Shaping a nanobody against a DUF4280 domain-containing protein

How does a binder grip a surface made of strands and loops, where small nonpolar side chains lie mixed with threonines and exposed backbone groups? Covering nonpolar atoms is generally favorable, but a polar group taken out of water usually needs a new hydrogen-bond partner. This is the problem posed by a site on the target, a DUF4280 domain-containing protein from Actinomycetes, and the binder is a nanobody (VHH) of 126 residues. All structures here are modeled, and all effects on binding are computed estimates that no experiment has tested.

Target sequence: MSGNLLTTAATVTCPHGGQATALPAQTRALAVGAPIDTQADLYTVAGCTFAVGGKPQPCVTIRWTGPSARIRAGGSPVLLQSSTGQCLSAEGVPQGPPNVTSVQQRVVGE

Starting nanobody: EVQLVESGGGLVQPGGSLRLSCAASGRITNIKAMAWYRQAPGKGRELVAGIYSGGLTVYADSVKGRFTISRDNAKNTLYLQMNSLRPEDTAVYYCAAVGNVYDSSGNRPNRKTIYWGQGTLVTVSS

Co-folded model of the target and the binder:
Amino acid sequence: MSGNLLTTAATVTCPHGGQATALPAQTRALAVGAPIDTQADLYTVAGCTFAVGGKPQPCVTIRWTGPSARIRAGGSPVLLQSSTGQCLSAEGVPQGPPNVTSVQQRVVGE
Amino acid sequence: EVQLVESGGGLVQPGGSLRLSCAASGRITNIKAMAWYRQAPGKGRELVAGIYSGGLTVYADSVKGRFTISRDNAKNTLYLQMNSLRPEDTAVYYCAAVGNVYDSSGNRPNRKTIYWGQGTLVTVSS
Repeated sequence: MSGNLLTTAATVTCPHGGQATALPAQTRALAVGAPIDTQADLYTVAGCTFAVGGKPQPCVTIRWTGPSARIRAGGSPVLLQSSTGQCLSAEGVPQGPPNVTSVQQRVVGE
Repeated sequence: EVQLVESGGGLVQPGGSLRLSCAASGRITNIKAMAWYRQAPGKGRELVAGIYSGGLTVYADSVKGRFTISRDNAKNTLYLQMNSLRPEDTAVYYCAAVGNVYDSSGNRPNRKTIYWGQGTLVTVSS
């Protein structure tokens, strides 16, 4: 898989429009002035209103499952625009893949 | 506005233990995650451990099995129990929190921001 590297400046949402924020696992390796995100980052989702049968079940975090195969930062595989993952509820229930809606365009990986 | 104040740092011998605390105060709404970072001299700041509001945790590989992150929600306090300390654990340790912030009117927007503490020094040396 190839694609633009994710950084903390990227815009990522859950399938229900919730906004994700990365706590970067490392701050030394940068792309376009922002820390490169890795599989070890702690992603949080805010503002998801998903419900099943009237019972709220919002996305609260992201588990990335398909990071870069070749590039590491801070000892962990970097994340790409093409990386696979699952948005999870507080109970750990998969709620669908994250959406990368904006990402830097200068640094590409695989 | 959120304030994070770390404490518990100090000098300890290799193999020793320390417990760091981080008191969160101020306009604390919708904190989704808290974390400990550290920065050794000449290096970038790195994630040590994080805890999500639902209890899920993440640890850097270098500290797994030795460090334990926990949170007391009633006190808005984050802890890091550090056991089996090594010289390479020497760093300034920072508390971080991610949460939504309302404007002064209380209306909106839901902004996500990362708050940082001032740091507490941990030195592991004989």

Residues are numbered sequentially along each chain, not by an antibody scheme. The starting nanobody meets the target with its framework and all three complementarity-determining loops (CDR1, CDR2 and CDR3). Each trial makes a change to the baseline, the best design so far, and is judged against it.

1. M34V puts a shorter, branched side chain in CDR1, where Met34 only grazes the target's Leu42. In the model, the change appears to impair binding. No reliable pose emerges, and so faint an original contact does not explain the loss. Methionine may help support the loop from within, and it stays.

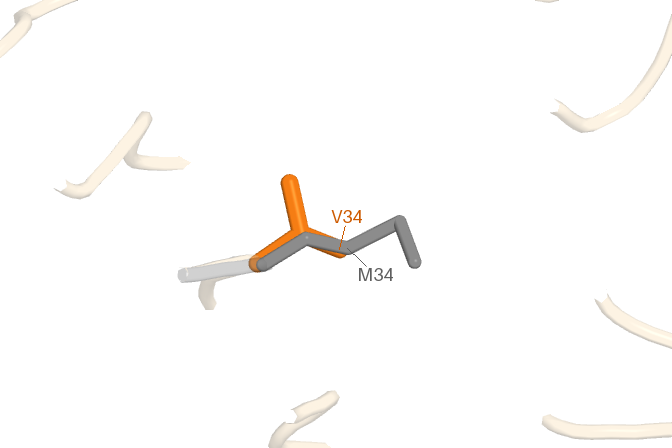
M34V, with the old side chain in gray and the new one in orange; target residues, blue in close-ups, are too distant to be drawn here. Here and below, any dashes link polar atoms that lie close in one sampled model; some don't hold up in repeat predictions, and the text doesn't count them.

2. V98Y brings a phenol ring into CDR3, where Val98 rests against the target's Thr21 and Leu23. Were the binder to take on this change, the predicted result would be a loss of binding. The variant cannot be placed on the target with confidence. A likely reason is that a space suited to valine cannot hold an aromatic ring, and the baseline keeps Val98.

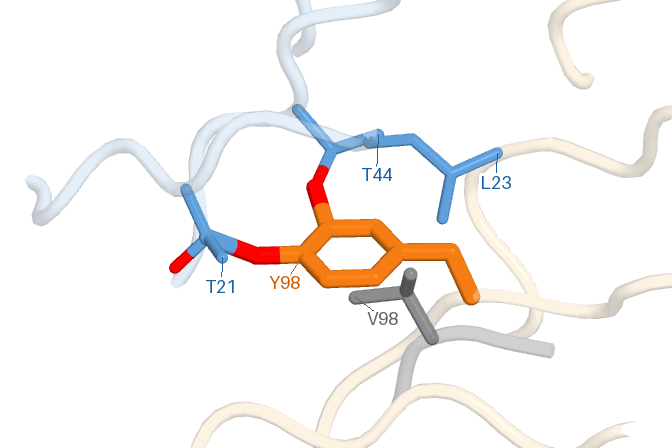
V98Y, with target residues Thr21, Leu23 and Thr44.

3. G50F adds a benzyl side chain in CDR2, where Gly50 makes only glancing contact with the target's Leu42. The change leaves the binder's predicted hold far looser than the baseline's and is dropped. There is no trustworthy pose to inspect, but the ring may fill room that the two proteins need in order to approach each other.

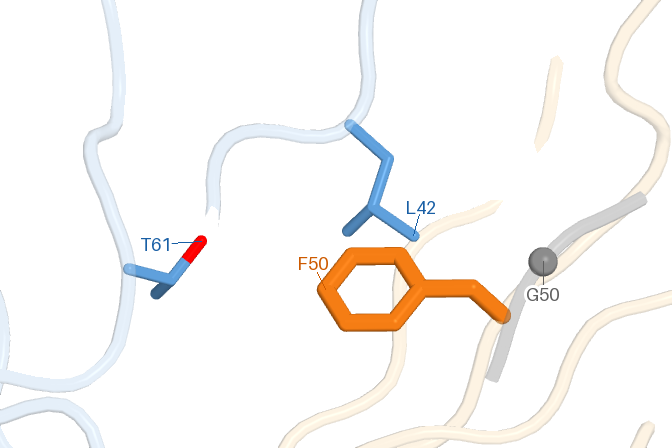
G50F, with target residues Leu42 and Thr61.

4. G54T gives a small, branched side chain to CDR2 at Gly54, which has no consistent target contact. The change appears to improve predicted binding, and the variant becomes the baseline. Thr54 lies against the target's Ala90. The binder's Leu47 and Tyr52 now meet target Leu42, and Tyr52 hydrogen-bonds to the backbone of target Tyr43, although contacts with target Arg28, Val60 and Ala46 are lost. Threonine probably extends the interface, and it may also stiffen the loop.

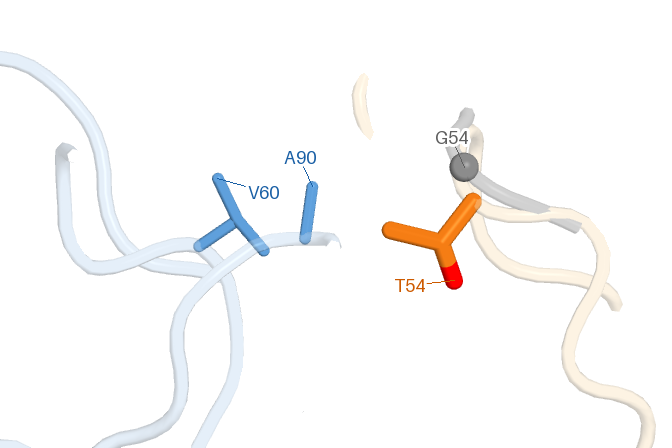
G54T, with target residues Val60 and Ala90.

5. K112Q swaps a charged amine for a neutral amide in CDR3, where Lys112 currently hydrogen-bonds to the backbone of the target's Ala10. With this change, the expected result would be an improvement in binding, so it joins G54T in the baseline. Gln112 hydrogen-bonds to the target's Thr21, Thr44 and Gln19 backbone, and sits against Thr21 and Ala46. Elsewhere, binder Gly42 regains a backbone hydrogen bond to target Arg28, and binder Ile114 reaches target Thr21. An amide both donates and accepts hydrogen bonds, which plausibly suits this uncharged, threonine-rich patch.

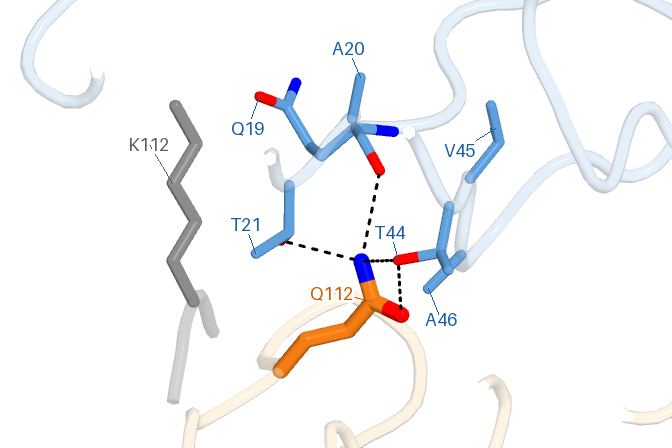
K112Q, with target residues including Gln19, Thr21, Thr44 and Ala46.

6. G50I places a branched aliphatic side chain at CDR2's Gly50, which still just brushes the target's Leu42. The change leaves the modeled hold much looser than the baseline's, and glycine stays. No dependable pose is found. Since isoleucine fares like phenylalanine, the difficulty seems to be added bulk or lost backbone freedom, and not something peculiar to a ring.

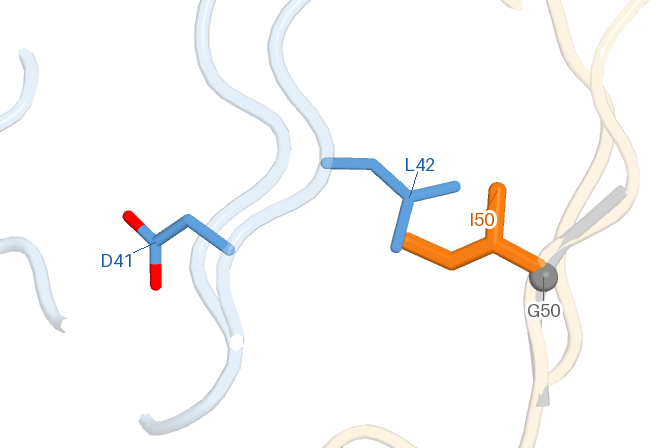
G50I, with target residues Asp41 and Leu42.

7. Q112N shortens the CDR3 amide by a methylene group. Gln112 hydrogen-bonds to the target's Gln19 backbone, Thr21 and Thr44, and leans on Thr21 and Ala46. The change appears to have essentially no effect on predicted binding, so Gln112 remains. Asn112 keeps the Thr44 and Ala46 contacts and bonds to Thr21 through its own backbone. Binder Arg111 picks up target Gln19 and binder Val98 meets target Thr44, while binder Lys32 loses target Ala46. These adjustments may offset the shorter reach.

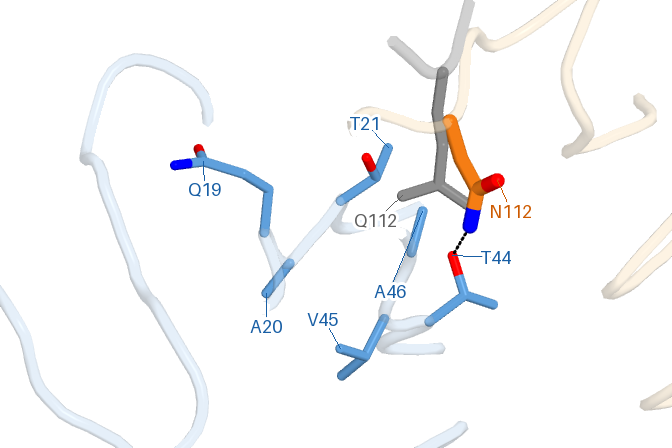
Q112N, with target residues including Gln19, Thr21, Thr44 and Ala46.

8. Y52F removes the hydroxyl from Tyr52 in CDR2. This tyrosine lies against the target's Leu42, Thr44 and Thr61, and hydrogen-bonds to Thr61 and the Tyr43 backbone. Were the binder to adopt the change, the predicted result would be a large loss of binding. The nanobody shifts, setting Phe52 against target Thr21, Leu23, Leu42 and Thr44, while binder Lys32 leaves target Thr44 and Ala46 for Thr21. A ring at this position may need the hydroxyl to anchor it. The baseline is unchanged.

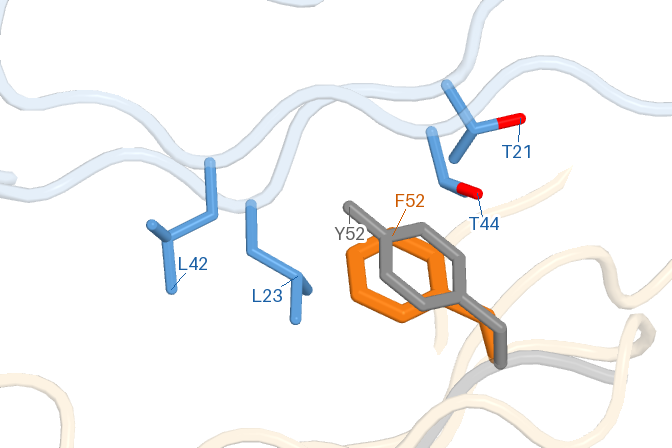
Y52F, with target residues Thr21, Leu23, Leu42 and Thr44.

9. Y52N puts a short amide in place of the same tyrosine, which spans the target's Leu42, Tyr43, Thr44 and Thr61. The change leaves the computed hold far looser than the baseline's and is not kept. The pose moves again, with Asn52 touching and hydrogen-bonding to target Thr44 alone, and the binder's Ile114 and Trp116 meeting target Pro24 and Thr27. A small polar group seems a poor substitute for nonpolar contact with Leu42.

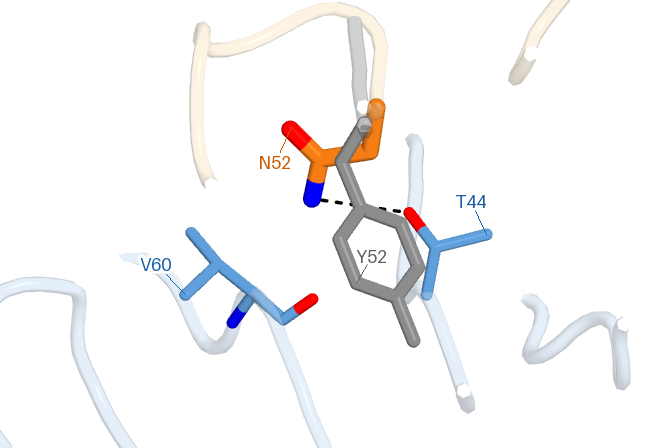
Y52N, with target residues Thr44 and Val60.

10. G50L introduces leucine at Gly50, the CDR2 residue that skims the target's Leu42. In the model, the change appears to impair binding severely, and it is discarded. No convincing pose results. Leucine branches farther from the backbone than isoleucine does, so moving the branch point apparently does not relieve the problem.

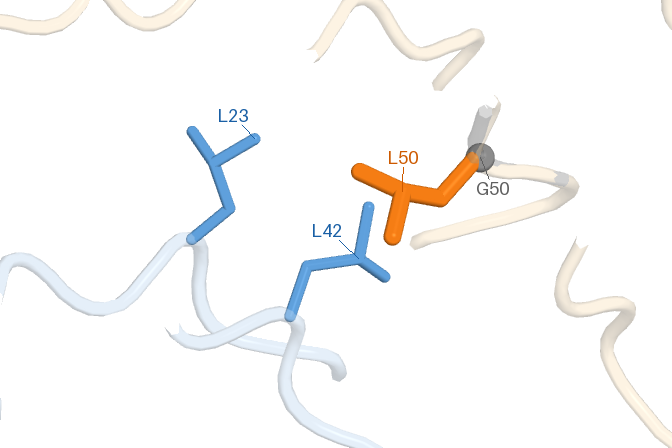
G50L, with target residues Leu23 and Leu42.

11. G50Y sets a ring with a polar tip at Gly50, whose contact with the target's Leu42 is marginal. If the binder took on this change, a large loss of binding would be expected. The model again settles on no reliable arrangement, and Gly50 is retained. The ability to form a hydrogen bond does not seem to make up for bulk here.

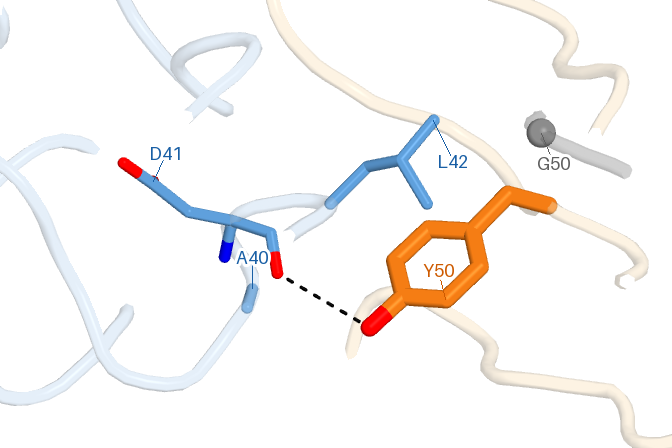
G50Y, with target residues Ala40, Asp41 and Leu42.

12. N110S exchanges one small polar residue for another in CDR3, where Asn110 has no lasting contact with the target. The change leaves the predicted hold about as it was, and the baseline keeps asparagine. Ser110 finds no stable partner either, which probably explains why the swap matters so little.

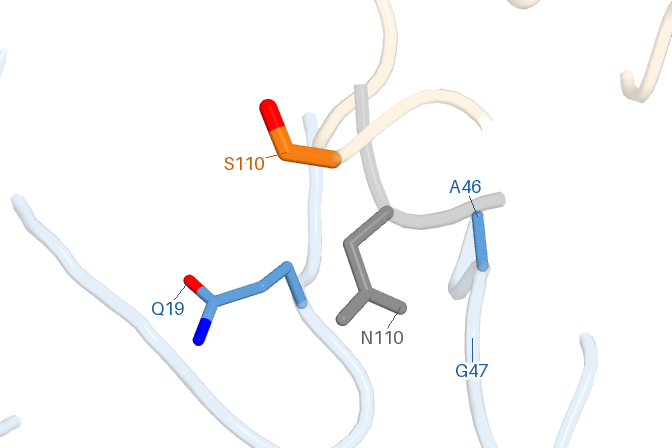
N110S, with target residues Gln19, Ala46 and Gly47.

13. V98W places an indole at Val98, the CDR3 residue seated on the target's Thr21 and Leu23. The change appears to impair predicted binding greatly and is set aside. The variant has no well-defined pose. Together with the tyrosine result, this suggests that the position has too little room for large aromatic side chains.

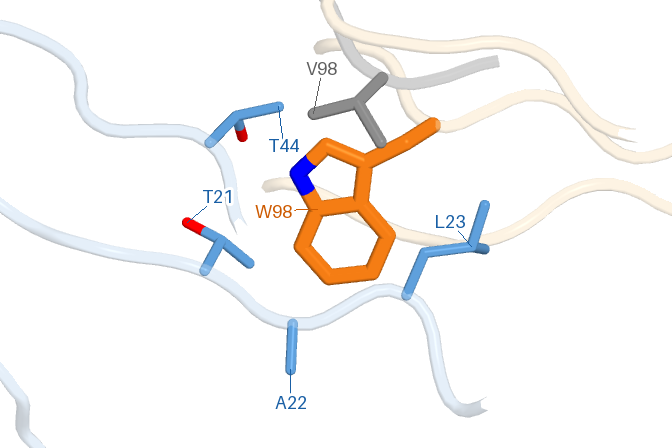
V98W, with target residues Thr21, Ala22, Leu23 and Thr44.

14. Y52A trims CDR2's Tyr52 to a methyl group, removing the phenol that engages the target's Leu42, Tyr43, Thr44 and Thr61. Were the binder to carry this change, the computed result would be a loss of binding, so the baseline stands. Ala52 scarcely reaches Leu42. The binder's Thr54 and Leu56 gain contact with target Val60 and Thr61, while contacts elsewhere with target Arg28, Leu42 and Thr21 lapse. Alanine is probably too small to cover this patch, though its neighbors may soften the loss.

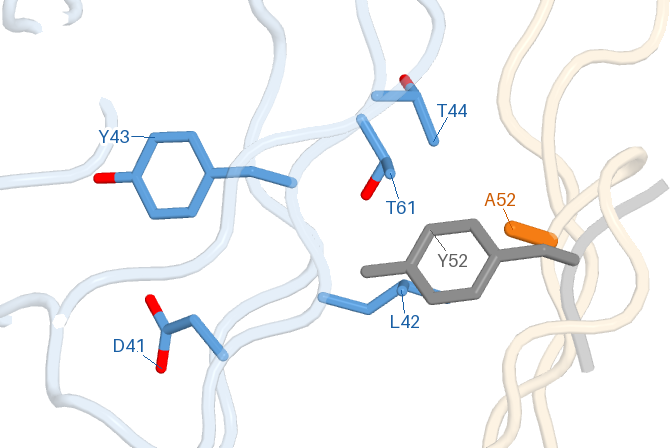
Y52A, with target residues including Leu42, Tyr43, Thr44 and Thr61.

15. Y52I substitutes a branched hydrocarbon for Tyr52, which contacts the target's Leu42, Thr44 and Thr61 and hydrogen-bonds to Thr61 and the Tyr43 backbone. The change leaves the predicted hold far tighter, and it enters the baseline alongside G54T and K112Q. Ile52 nestles against target Leu42 and Val60. Binder Thr54 also reaches Val60, and binder Tyr37 meets target Leu23, while binder Leu47 loses target Leu42 and binder Gln112 loses target Thr21. The likely reason is a match of shape and chemistry: isoleucine reaches aliphatic partners that alanine cannot, with no broad ring to position and no polar group to satisfy.

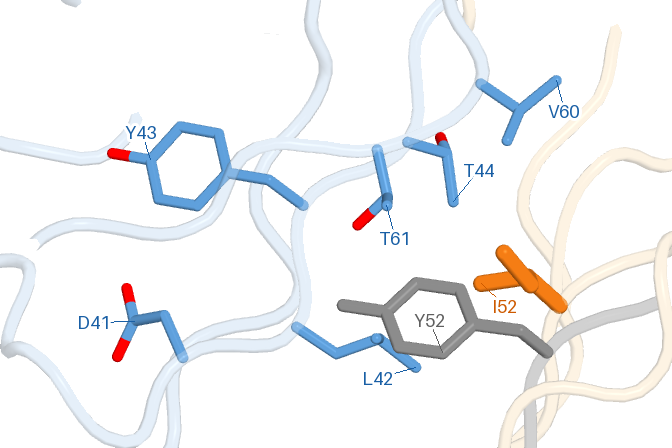
Y52I, with target residues including Leu42, Thr44, Val60 and Thr61.

16. N110S is now made on the baseline containing Ile52, in which CDR3's Asn110 lightly brushes the target's Gln19. The change appears to have no appreciable effect on modeled binding and is not carried forward. Ser110 makes no persistent contact, suggesting that the touch on Gln19 contributes little.

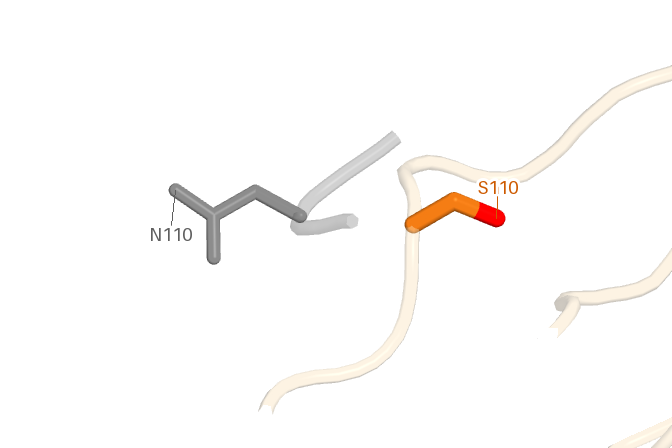
N110S, with no target residue near enough to be drawn.

17. R108P replaces a flexible, charged CDR3 residue with proline, which restricts the backbone. Arg108 has no regular partner on the target. Were the binder to take on this change, predicted binding would be about the same, so arginine stays. Pro108 also makes no stable contact, and this part of the loop seems to tolerate both the lost charge and the added constraint.

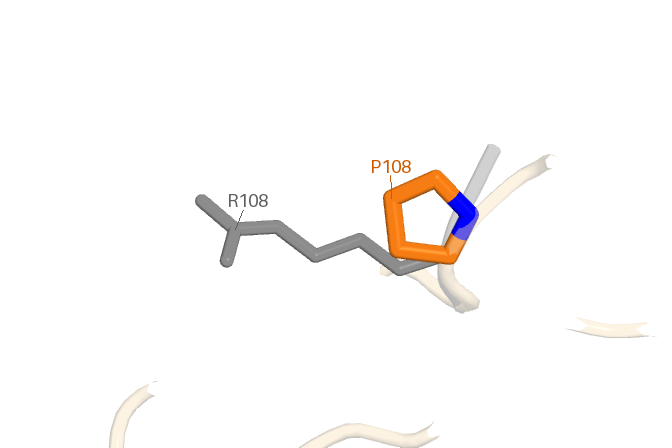
R108P, with no target residue near enough to be drawn.

The best design overall is that of trial 15, which combines Y52I, G54T and K112Q. It is predicted to bind far better than the starting nanobody, and its interface is modeled with confidence.

Final nanobody: EVQLVESGGGLVQPGGSLRLSCAASGRITNIKAMAWYRQAPGKGRELVAGIISTGLTVYADSVKGRFTISRDNAKNTLYLQMNSLRPEDTAVYYCAAVGNVYDSSGNRPNRQTIYWGQGTLVTVSS

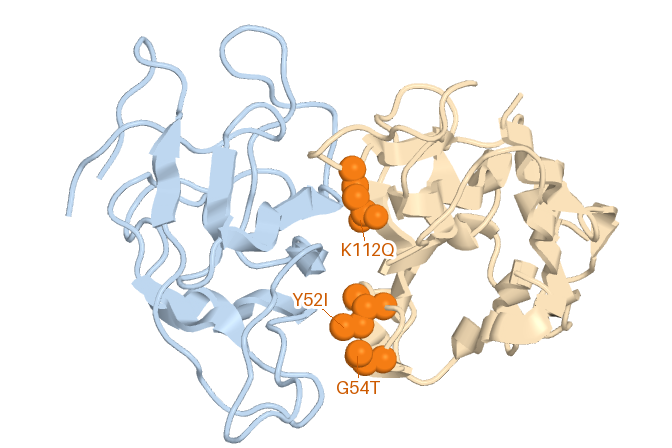
The whole final complex, with the target in pale blue, the binder in pale orange and the side chains that differ from the start as orange spheres.

For this target, the predictions favor compact side chains fitted against its nonpolar patches. In CDR2, that means isoleucine at position 52, against target Leu42 and Val60, and threonine at 54, against target Val60 and Ala90, with binder Val58 also covering Leu42. In CDR3, it means valine at 98 on target Thr21 and Leu23, with binder Ile114 sharing Leu23. Position 112 favors a neutral amide over lysine, with glutamine and asparagine about equal. In the final model Gln112 retains only its packing against target Ala46, so no particular hydrogen bond there should be considered essential.

The rest of the modeled interface was not varied. The binder's Lys32 and Ala33 cover target Thr44, its framework residues Tyr37, Arg45 and Leu47 hydrogen-bond to the backbone of target Pro24, Thr27 and Ala25 respectively, and its Arg111 bonds to the backbone of target Ala9 and Ala10. The changes tried at binder positions 108 and 110 make little predicted difference.

The predictions argue against bulky replacements for the binder's Gly50, large aromatics at 98, valine in place of Met34, and phenylalanine, asparagine or alanine at 52. Above all, they favor leaving position 50 as glycine, however slight its contact looks, and covering the target's Leu42 and Val60 with a branched aliphatic side chain from position 52.